# A minibinder against a DUF2158 domain

The starting design is a 72-residue minibinder that sets two of its β-strands against a DUF2158 domain-containing protein from Burkholderiales. All structures and binding effects described here are computed, not measured.

The target, possibly one domain of the full protein: MSKNAYIHSKVVYREGDGPNIIIPKGPCEIEETAQDVTISWADGDTHGATAIPISDFKRYVASKAIEILEPKPA

The starting binder: SLLFTITFTVEGEPYRVRAYVEGDRIVALIVDANGRVVAENVIPDSDALEHTLPFRLRGKNVTFTFEYERRN

Modelled complex:
């Protein structure tokens, strides 16, 4: 089940051993799995998605870089 | 030398951006699913940690931001 979230400060991911790629600040969607958290975002007409380790995600939430949003009532 | 390759979509169509360091510049290409180059840009290999690569692709703005520490 995916959740709505908001990126307030720098959140990065890497492809292989490459540089940190910065996820745009703003709204995103997250989906937790057993080992990873998938983050999906829109940047204008571009859509991106990546998976980060659960430990990294928890650290971002603890530091308030990522805010998990409450579901909006139907 | 290759810095990164990222996959992304625009209007449901898959693309890849490939970025390289060449001399004192960062050169980047966007390729489509068939490997055809459909966009290109060049930015300075500056002293900044964060770099932004803007493109125009299919009439839309596409931007990538990454951290890269320039080698001395």
């Amino acid at each position: 089940m995916s959740k709505n979230a908001y990126i307030h400060s720098k959140v990065v991911y890497r492809e292989g051993d490459g540089p940190n790629i910065i996820i745009p600040k703003g709204p995103c969607e997250i989906e937790e799995t057993a080992q990873d958290v998938t983050i999906s975002w829109a940047d204008g007409d571009t859509h991106g998605a990546t998976a980060i380790p659960i430990s990294d995600f928890k650290r971002y939430v603890a530091s308030k870089a990522i805010e998990i949003l409450e579901p909006k009532p139907a | 030398s290759l810095l990164f390759t990222i996959t992304f979509t625009v209007e449901g169509e898959p693309y890849r951006v490939r970025a390289y360091v060449e001399g004192d510049r960062i050169v980047a290409l966007i390729v489509d699913a068939n490997g055809r180059v459909v966009a290109e840009n060049v930015i300075p290999d500056s002293d900044a940690l964060e770099h932004t690569l803007p493109f125009r692709l299919r009439g839309k703005n596409v931007t990538f931001t990454f951290e890269y520490e320039r080698r001395n």

On binder strand 1, Phe4 rests against target Pro19 and Ile21, Ile6 against Ile21, and Phe8 against Thr46, while Thr9 pairs backbones with target His47. On strand 6, Thr65 and Glu67 make backbone hydrogen bonds with target Ile22 and Asn20 respectively, and Phe66 lies against target Ile21. Binder Glu67 and Glu50 form salt bridges with target Lys10, as binder Lys60 does with target Asp45.

## Strands 1 and 6

Round 1. Provided F8M, V10T, N61P and E67M are present, the binder's hold is predicted to loosen sharply. The changes remove the ring against target Thr46 and the charge paired with target Lys10, whereas binder Val10 and Asn61 had little or no contact. No reliable complex emerges to apportion the loss, and the starting sequence remains the working design.

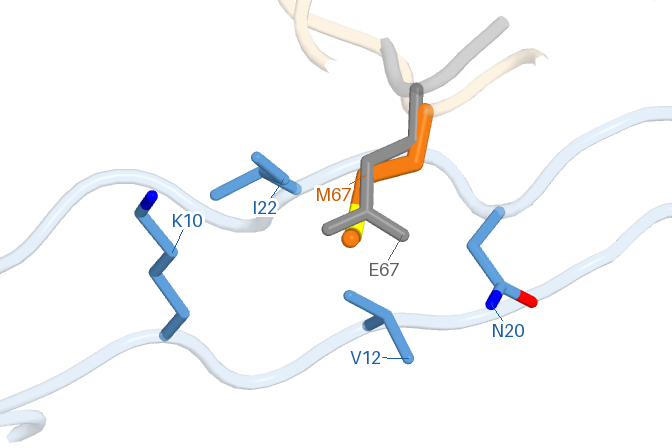
E67M beside target Lys10, Val12, Asn20 and Ile22, with the old side chain gray, the new one orange and the target's residues blue. Here and below, any dashes link polar atoms that lie close in one sampled model; a bond that most other predictions lack is treated as absent in the text.

Round 2. The short version for V10H, E11K, D45N and T65S: much better binding is predicted. Binder Val10 and Glu11 only grazed the target. Now His10 leans on target Asp45 and hydrogen-bonds to Thr46, while Lys11 lies against that aspartate and pairs backbones with it, although binder Lys60 loses its salt bridge there. Binder Ser65 keeps the threonine's contacts, and Asn45 makes no steady ones. The new hydrogen bonds and the removal of an acid near target Asp45 plausibly help, but no change is isolated. All four enter the working design.

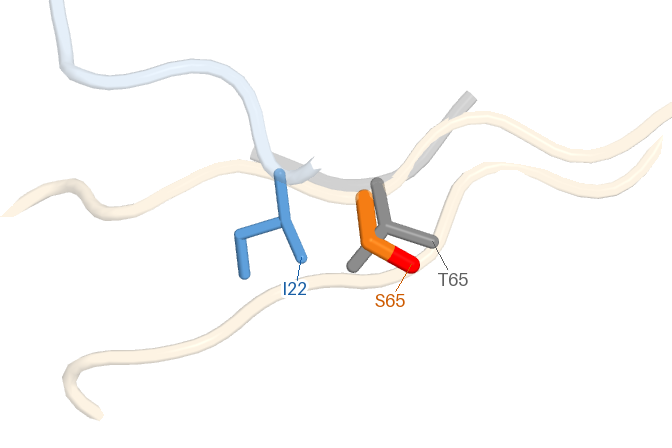
T65S beside target Ile22.

Round 3. The variant with L3M, T9I and S65N is predicted to roughly preserve affinity, and is not adopted. Binder Met3 still touches target Pro19, and Ile9 and Asn65 retain the backbone bonds to target His47 and Ile22. Such bonds need no particular side chain, which may explain the tolerance.

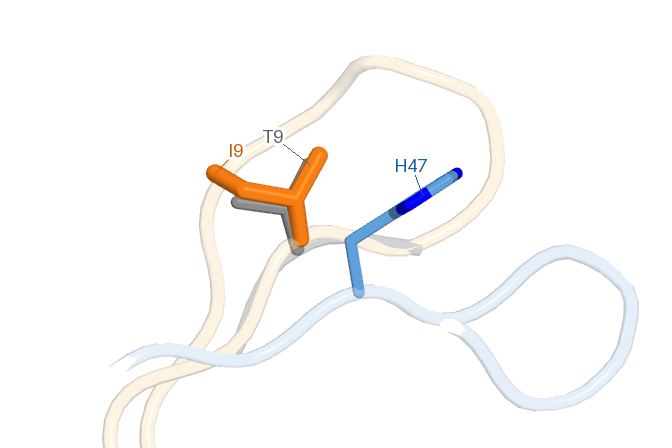
T9I beside target His47.

Round 4. After I6Y, K11Y, T63N and F66E, computed affinity stands far below that of the working design. Binder Ile6 and Phe66 both met target Ile21, Lys11 engaged target Asp45, and Thr63 brushed target Asp43. The variant cannot be placed with confidence. A bulky ring and a new charge around the nonpolar Ile21 are possible causes.

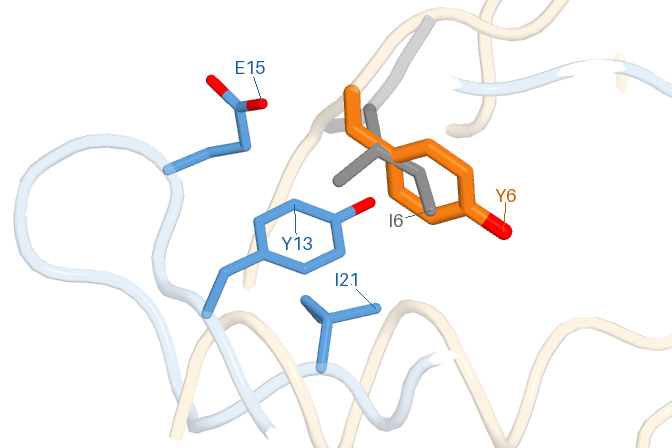
I6Y laid onto the earlier design's pose, with target Tyr13, Glu15 and Ile21.

Round 5. Introducing E67H alone greatly lowers predicted affinity. Histidine keeps the backbone bond to target Asn20 and touches Ile22, but gives up the salt bridge with target Lys10, along with the additional hydrogen bond and packing at Asn20. Since the backbone pairing survives, the glutamate side chain itself appears to supply much of the modelled grip.

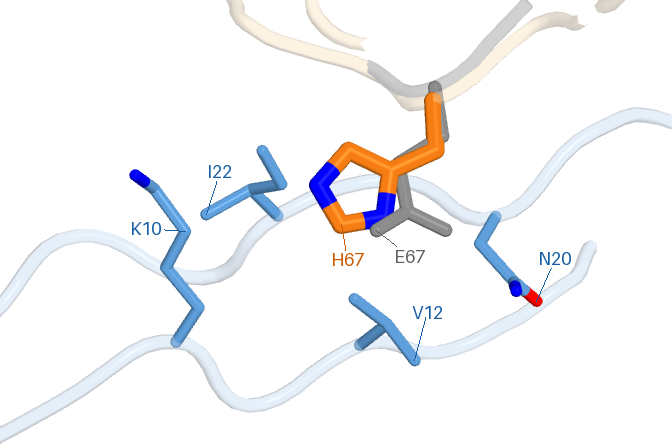
E67H among target Lys10, Val12, Asn20 and Ile22.

Round 6. With F8L, H10D and T63N present, the hold is expected to weaken greatly, and no dependable binding arrangement is found. Binder Phe8 and His10 both engaged target Thr46, and His10 also lay against target Asp45. An aspartate there could repel the target's own, though the other changes may share responsibility.

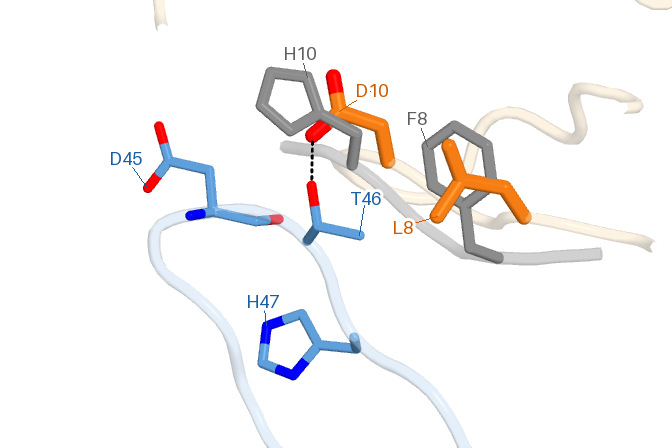
H10D and F8L with target Asp45, Thr46 and His47.

Round 7. In brief, F4M, H10R, K60M and E67S are expected to give much worse binding. They alter the residues facing target Pro19 and Ile21, Asp45 and Thr46, and Lys10 and Asn20 all at once, leaving the new contacts uncertain. Judging by round 5, losing binder Glu67 could be enough.

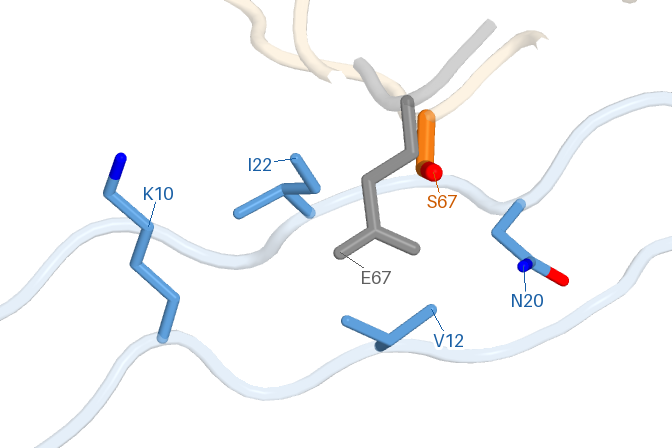
E67S among target Lys10, Val12, Asn20 and Ile22.

Round 8. The combination F8L, F66A and E67I is modelled as strongly affinity-lowering, with no settled placement on the target. The aromatic rings that met target Thr46 and Ile21 give way to smaller groups, and isoleucine cannot reproduce the glutamate's salt bridge to target Lys10. Any of these losses may contribute.

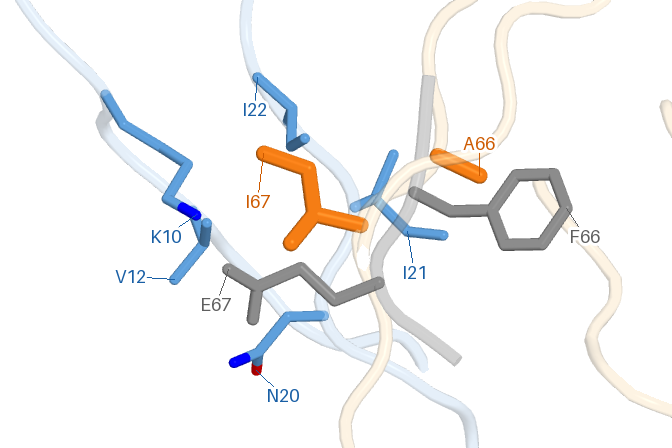
E67I and F66A laid onto the earlier design's pose, with target Lys10, Val12, Asn20, Ile21 and Ile22.

## Around the target's Pro19 and Lys10

Round 9. Predicted affinity after F4D stands below that of the working design. The phenylalanine covered target Pro19 and Ile21, whereas the aspartate makes a backbone hydrogen bond to target Tyr13 in a shifted complex. Binder Thr5 and Ile6 find new partners, but Leu3 leaves target Pro19, and His10's packing and Lys11's backbone bond at target Asp45 are lost. The nonpolar ring apparently helps align the whole strand.

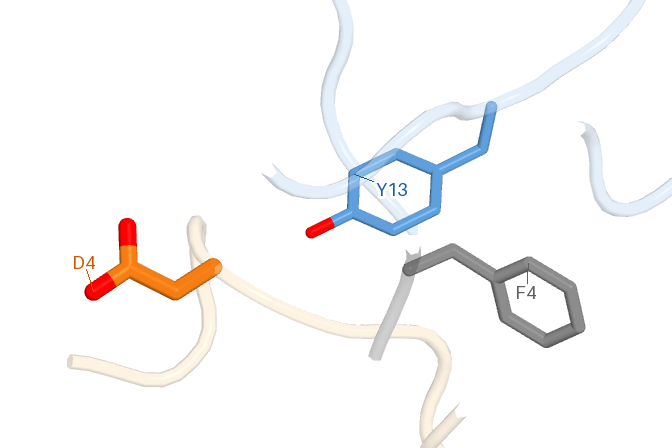
F4D beside target Tyr13, with the old binder laid onto the new pose.

Round 10. With E50Q in place, the binder's hold is expected to stay about the same. On strand 5, glutamine keeps the contact with target Ile22 but forfeits the salt bridge to Lys10. Binder Glu67 keeps its own bridge and now also nestles against that lysine, perhaps making a second acid dispensable. The working design retains Glu50.

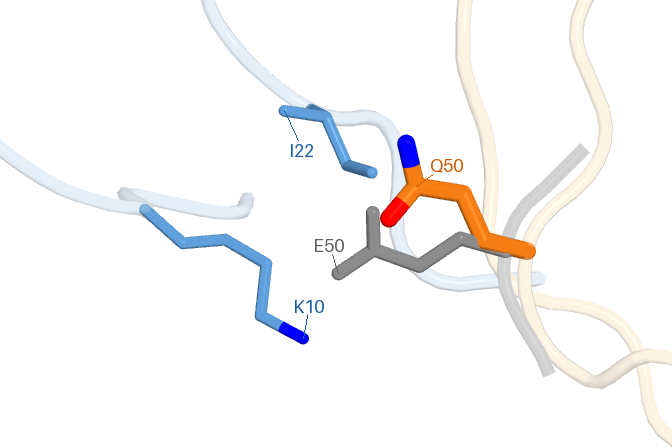
E50Q with target Lys10 and Ile22.

Round 11. In short, L3V, E50W and E67L are predicted to give far weaker binding. The side chain against target Pro19 shortens, and both acids paired with target Lys10 become hydrophobic. There is no trustworthy structure to inspect, but leaving that lysine without either partner is a reasonable explanation.

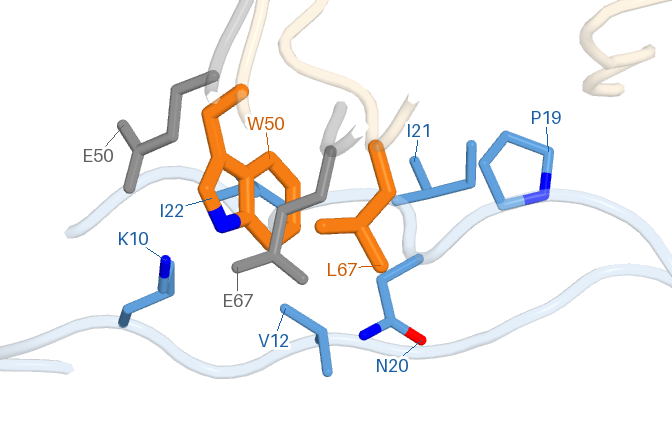
E67L and E50W laid onto the earlier design's pose, with target Lys10, Val12, Pro19, Asn20, Ile21 and Ile22.

## The contact strands and their surrounding scaffold

Round 12. Variant V17L is predicted to enhance affinity and becomes the working design. Neither valine nor leucine at this strand 2 position touches the target steadily, and binder Phe66 loses its close fit against target Ile21. The contacts do not explain the gain, though an adjustment within the binder's fold is conceivable.

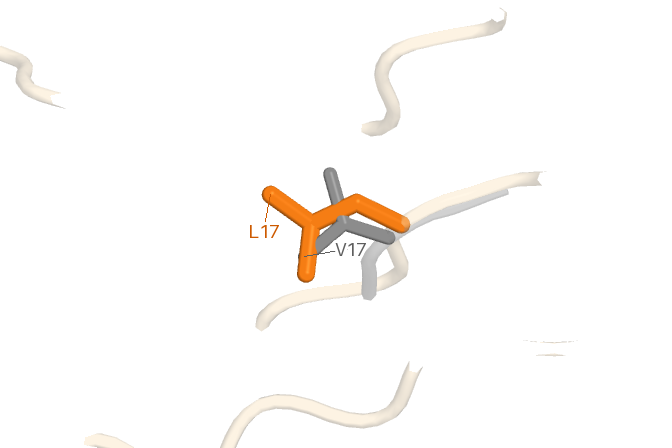
V17L, with no target residue close enough to be drawn.

Round 13. After L3A, E50M, K60Q and E67Y, modelled affinity falls below that of the working design. Binder Tyr67 keeps the backbone bond and spreads over target Lys10, Val12, Asn20 and Ile22. Met50 still meets target Ile22, Gln60 gains a hydrogen bond to target Asp45, and binder Leu2 takes over the Pro19 contact that Ala3 gives up. Both salt bridges to target Lys10 vanish, however, and the added contacts seem insufficient to compensate.

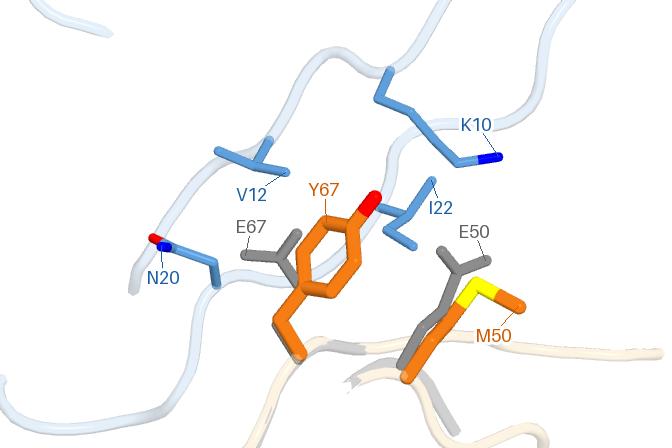
E67Y and E50M among target Lys10, Val12, Asn20 and Ile22.

Round 14. Introducing L2P, P54T and R71Q raises predicted affinity, and all three are carried forward. Binder positions 2 and 71 lie in loops and position 54 in strand 5, and none has a lasting target contact before or after. Threonine generally suits a β-strand better than proline does, but the contacts offer no explanation and the credit belongs to the set.

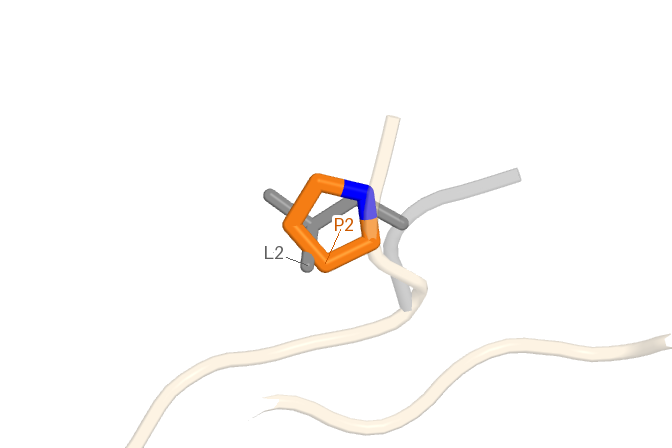
L2P, with no target residue near enough to be drawn.

Round 15. Provided L3V, K60I and E67D are present, the hold is predicted to loosen greatly. Binder Asp67 keeps the salt bridge to target Lys10 and the backbone bond to Asn20, but loses the additional hydrogen bond to that asparagine. Val3 leaves target Pro19, while position 60 still only skims target Asp45. Binder Phe4 also loses target Ile21 and Glu50 loses its salt bridge, although Thr7 gains contacts with target Glu15. Reach may matter as well as charge at position 67, but this round does not isolate it.

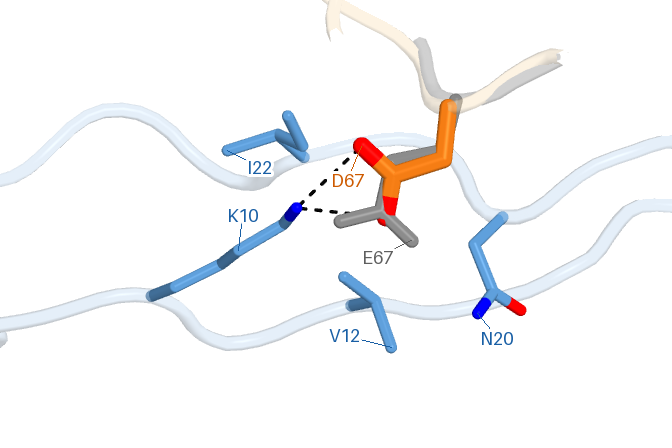
E67D among target Lys10, Val12, Asn20 and Ile22.

Round 16. The variant carrying T5R, T7Q, F8H and E67N is computed to be strongly affinity-lowering. The two threonines only brushed target Ile21 and Gly48, whereas binder Phe8 rested on target Thr46 and Glu67 bonded to target Lys10 and Asn20. No clear complex results. The missing negative charge is one suspect, alongside the remodelled strand 1.

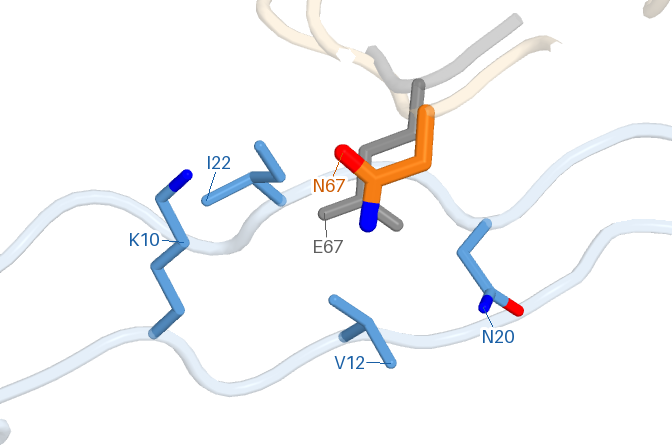
E67N among target Lys10, Val12, Asn20 and Ile22.

Round 17. After R18E, V31F, S46D and A48E, expected affinity stands about level with that of the working design, which is kept. These binder positions, in strands 2 and 3 and a loop, make no steady target contact in either form. That may be why so much added negative charge has so little effect.

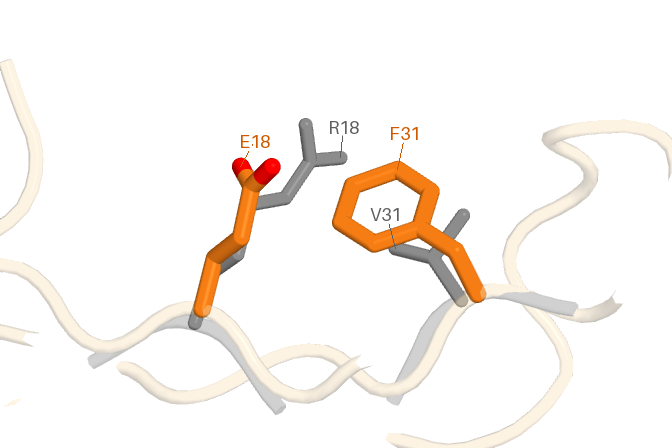
R18E and V31F, with no target residue close enough to be drawn.

Round 18. Introducing F8T, T9Q, F66L and E67L sharply lowers predicted affinity and leaves the binder's placement unresolved. Binder Thr9 met target His47 through its backbone, and Phe66 was only lightly engaged. Suspicion therefore falls more on the lost ring against target Thr46 and the lost carboxylate at target Lys10 and Asn20.

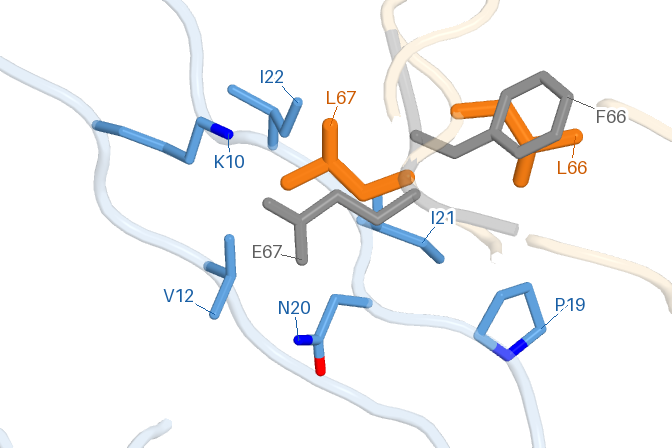
E67L and F66L laid onto the earlier design's pose, with target Lys10, Val12, Pro19, Asn20, Ile21 and Ile22.

## The interface as a whole

The best design is that of round 14, which combines V10H, E11K, D45N and T65S with V17L, L2P, P54T and R71Q. Its interface is modelled with confidence, and its predicted binding is far better than that of the starting design.

Its sequence: SPLFTITFTHKGEPYRLRAYVEGDRIVALIVDANGRVVAENVIPNSDALEHTLTFRLRGKNVTFSFEYERQN

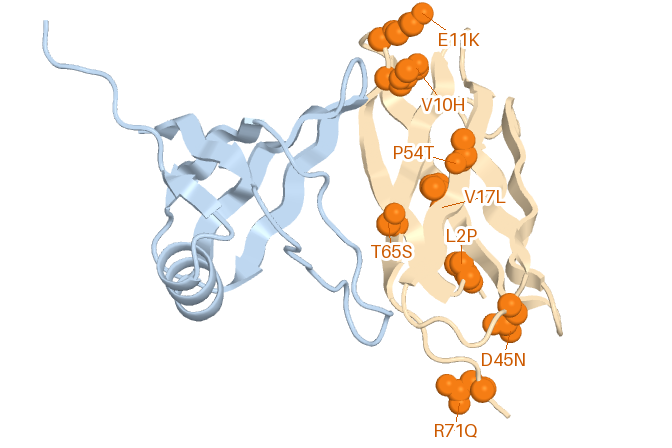
The whole final complex, with the target pale blue, the binder pale orange and the side chains that differ from the start as orange spheres.

The predictions favor a binder that pairs its backbone with target Asn20 and Ile22 on one side and with Asp45 and His47 on the other. The clearest side-chain preference is glutamate at binder position 67, which reaches both target Lys10 and Asn20. Every variant replacing it is predicted to bind less well, although only histidine is tested alone. Binder position 50 accepts a neutral glutamine, and positions 9 and 65 tolerate the substitutions that preserve their backbone bonds.

Along strand 1, the predictions favor nonpolar side chains over target Pro19 and Ile21, most clearly binder Phe4, accompanied by Ile6 and by leucine or methionine at position 3. Facing target Asp45 and Thr46 they favor binder Phe8, His10 and Lys11, on the evidence of grouped changes. They argue against acids at binder positions 4 and, less certainly, 10, and against trading the polar bonds of Glu67 for bulk. Positions away from the target also merit attention, since predicted affinity can rise without any new contact.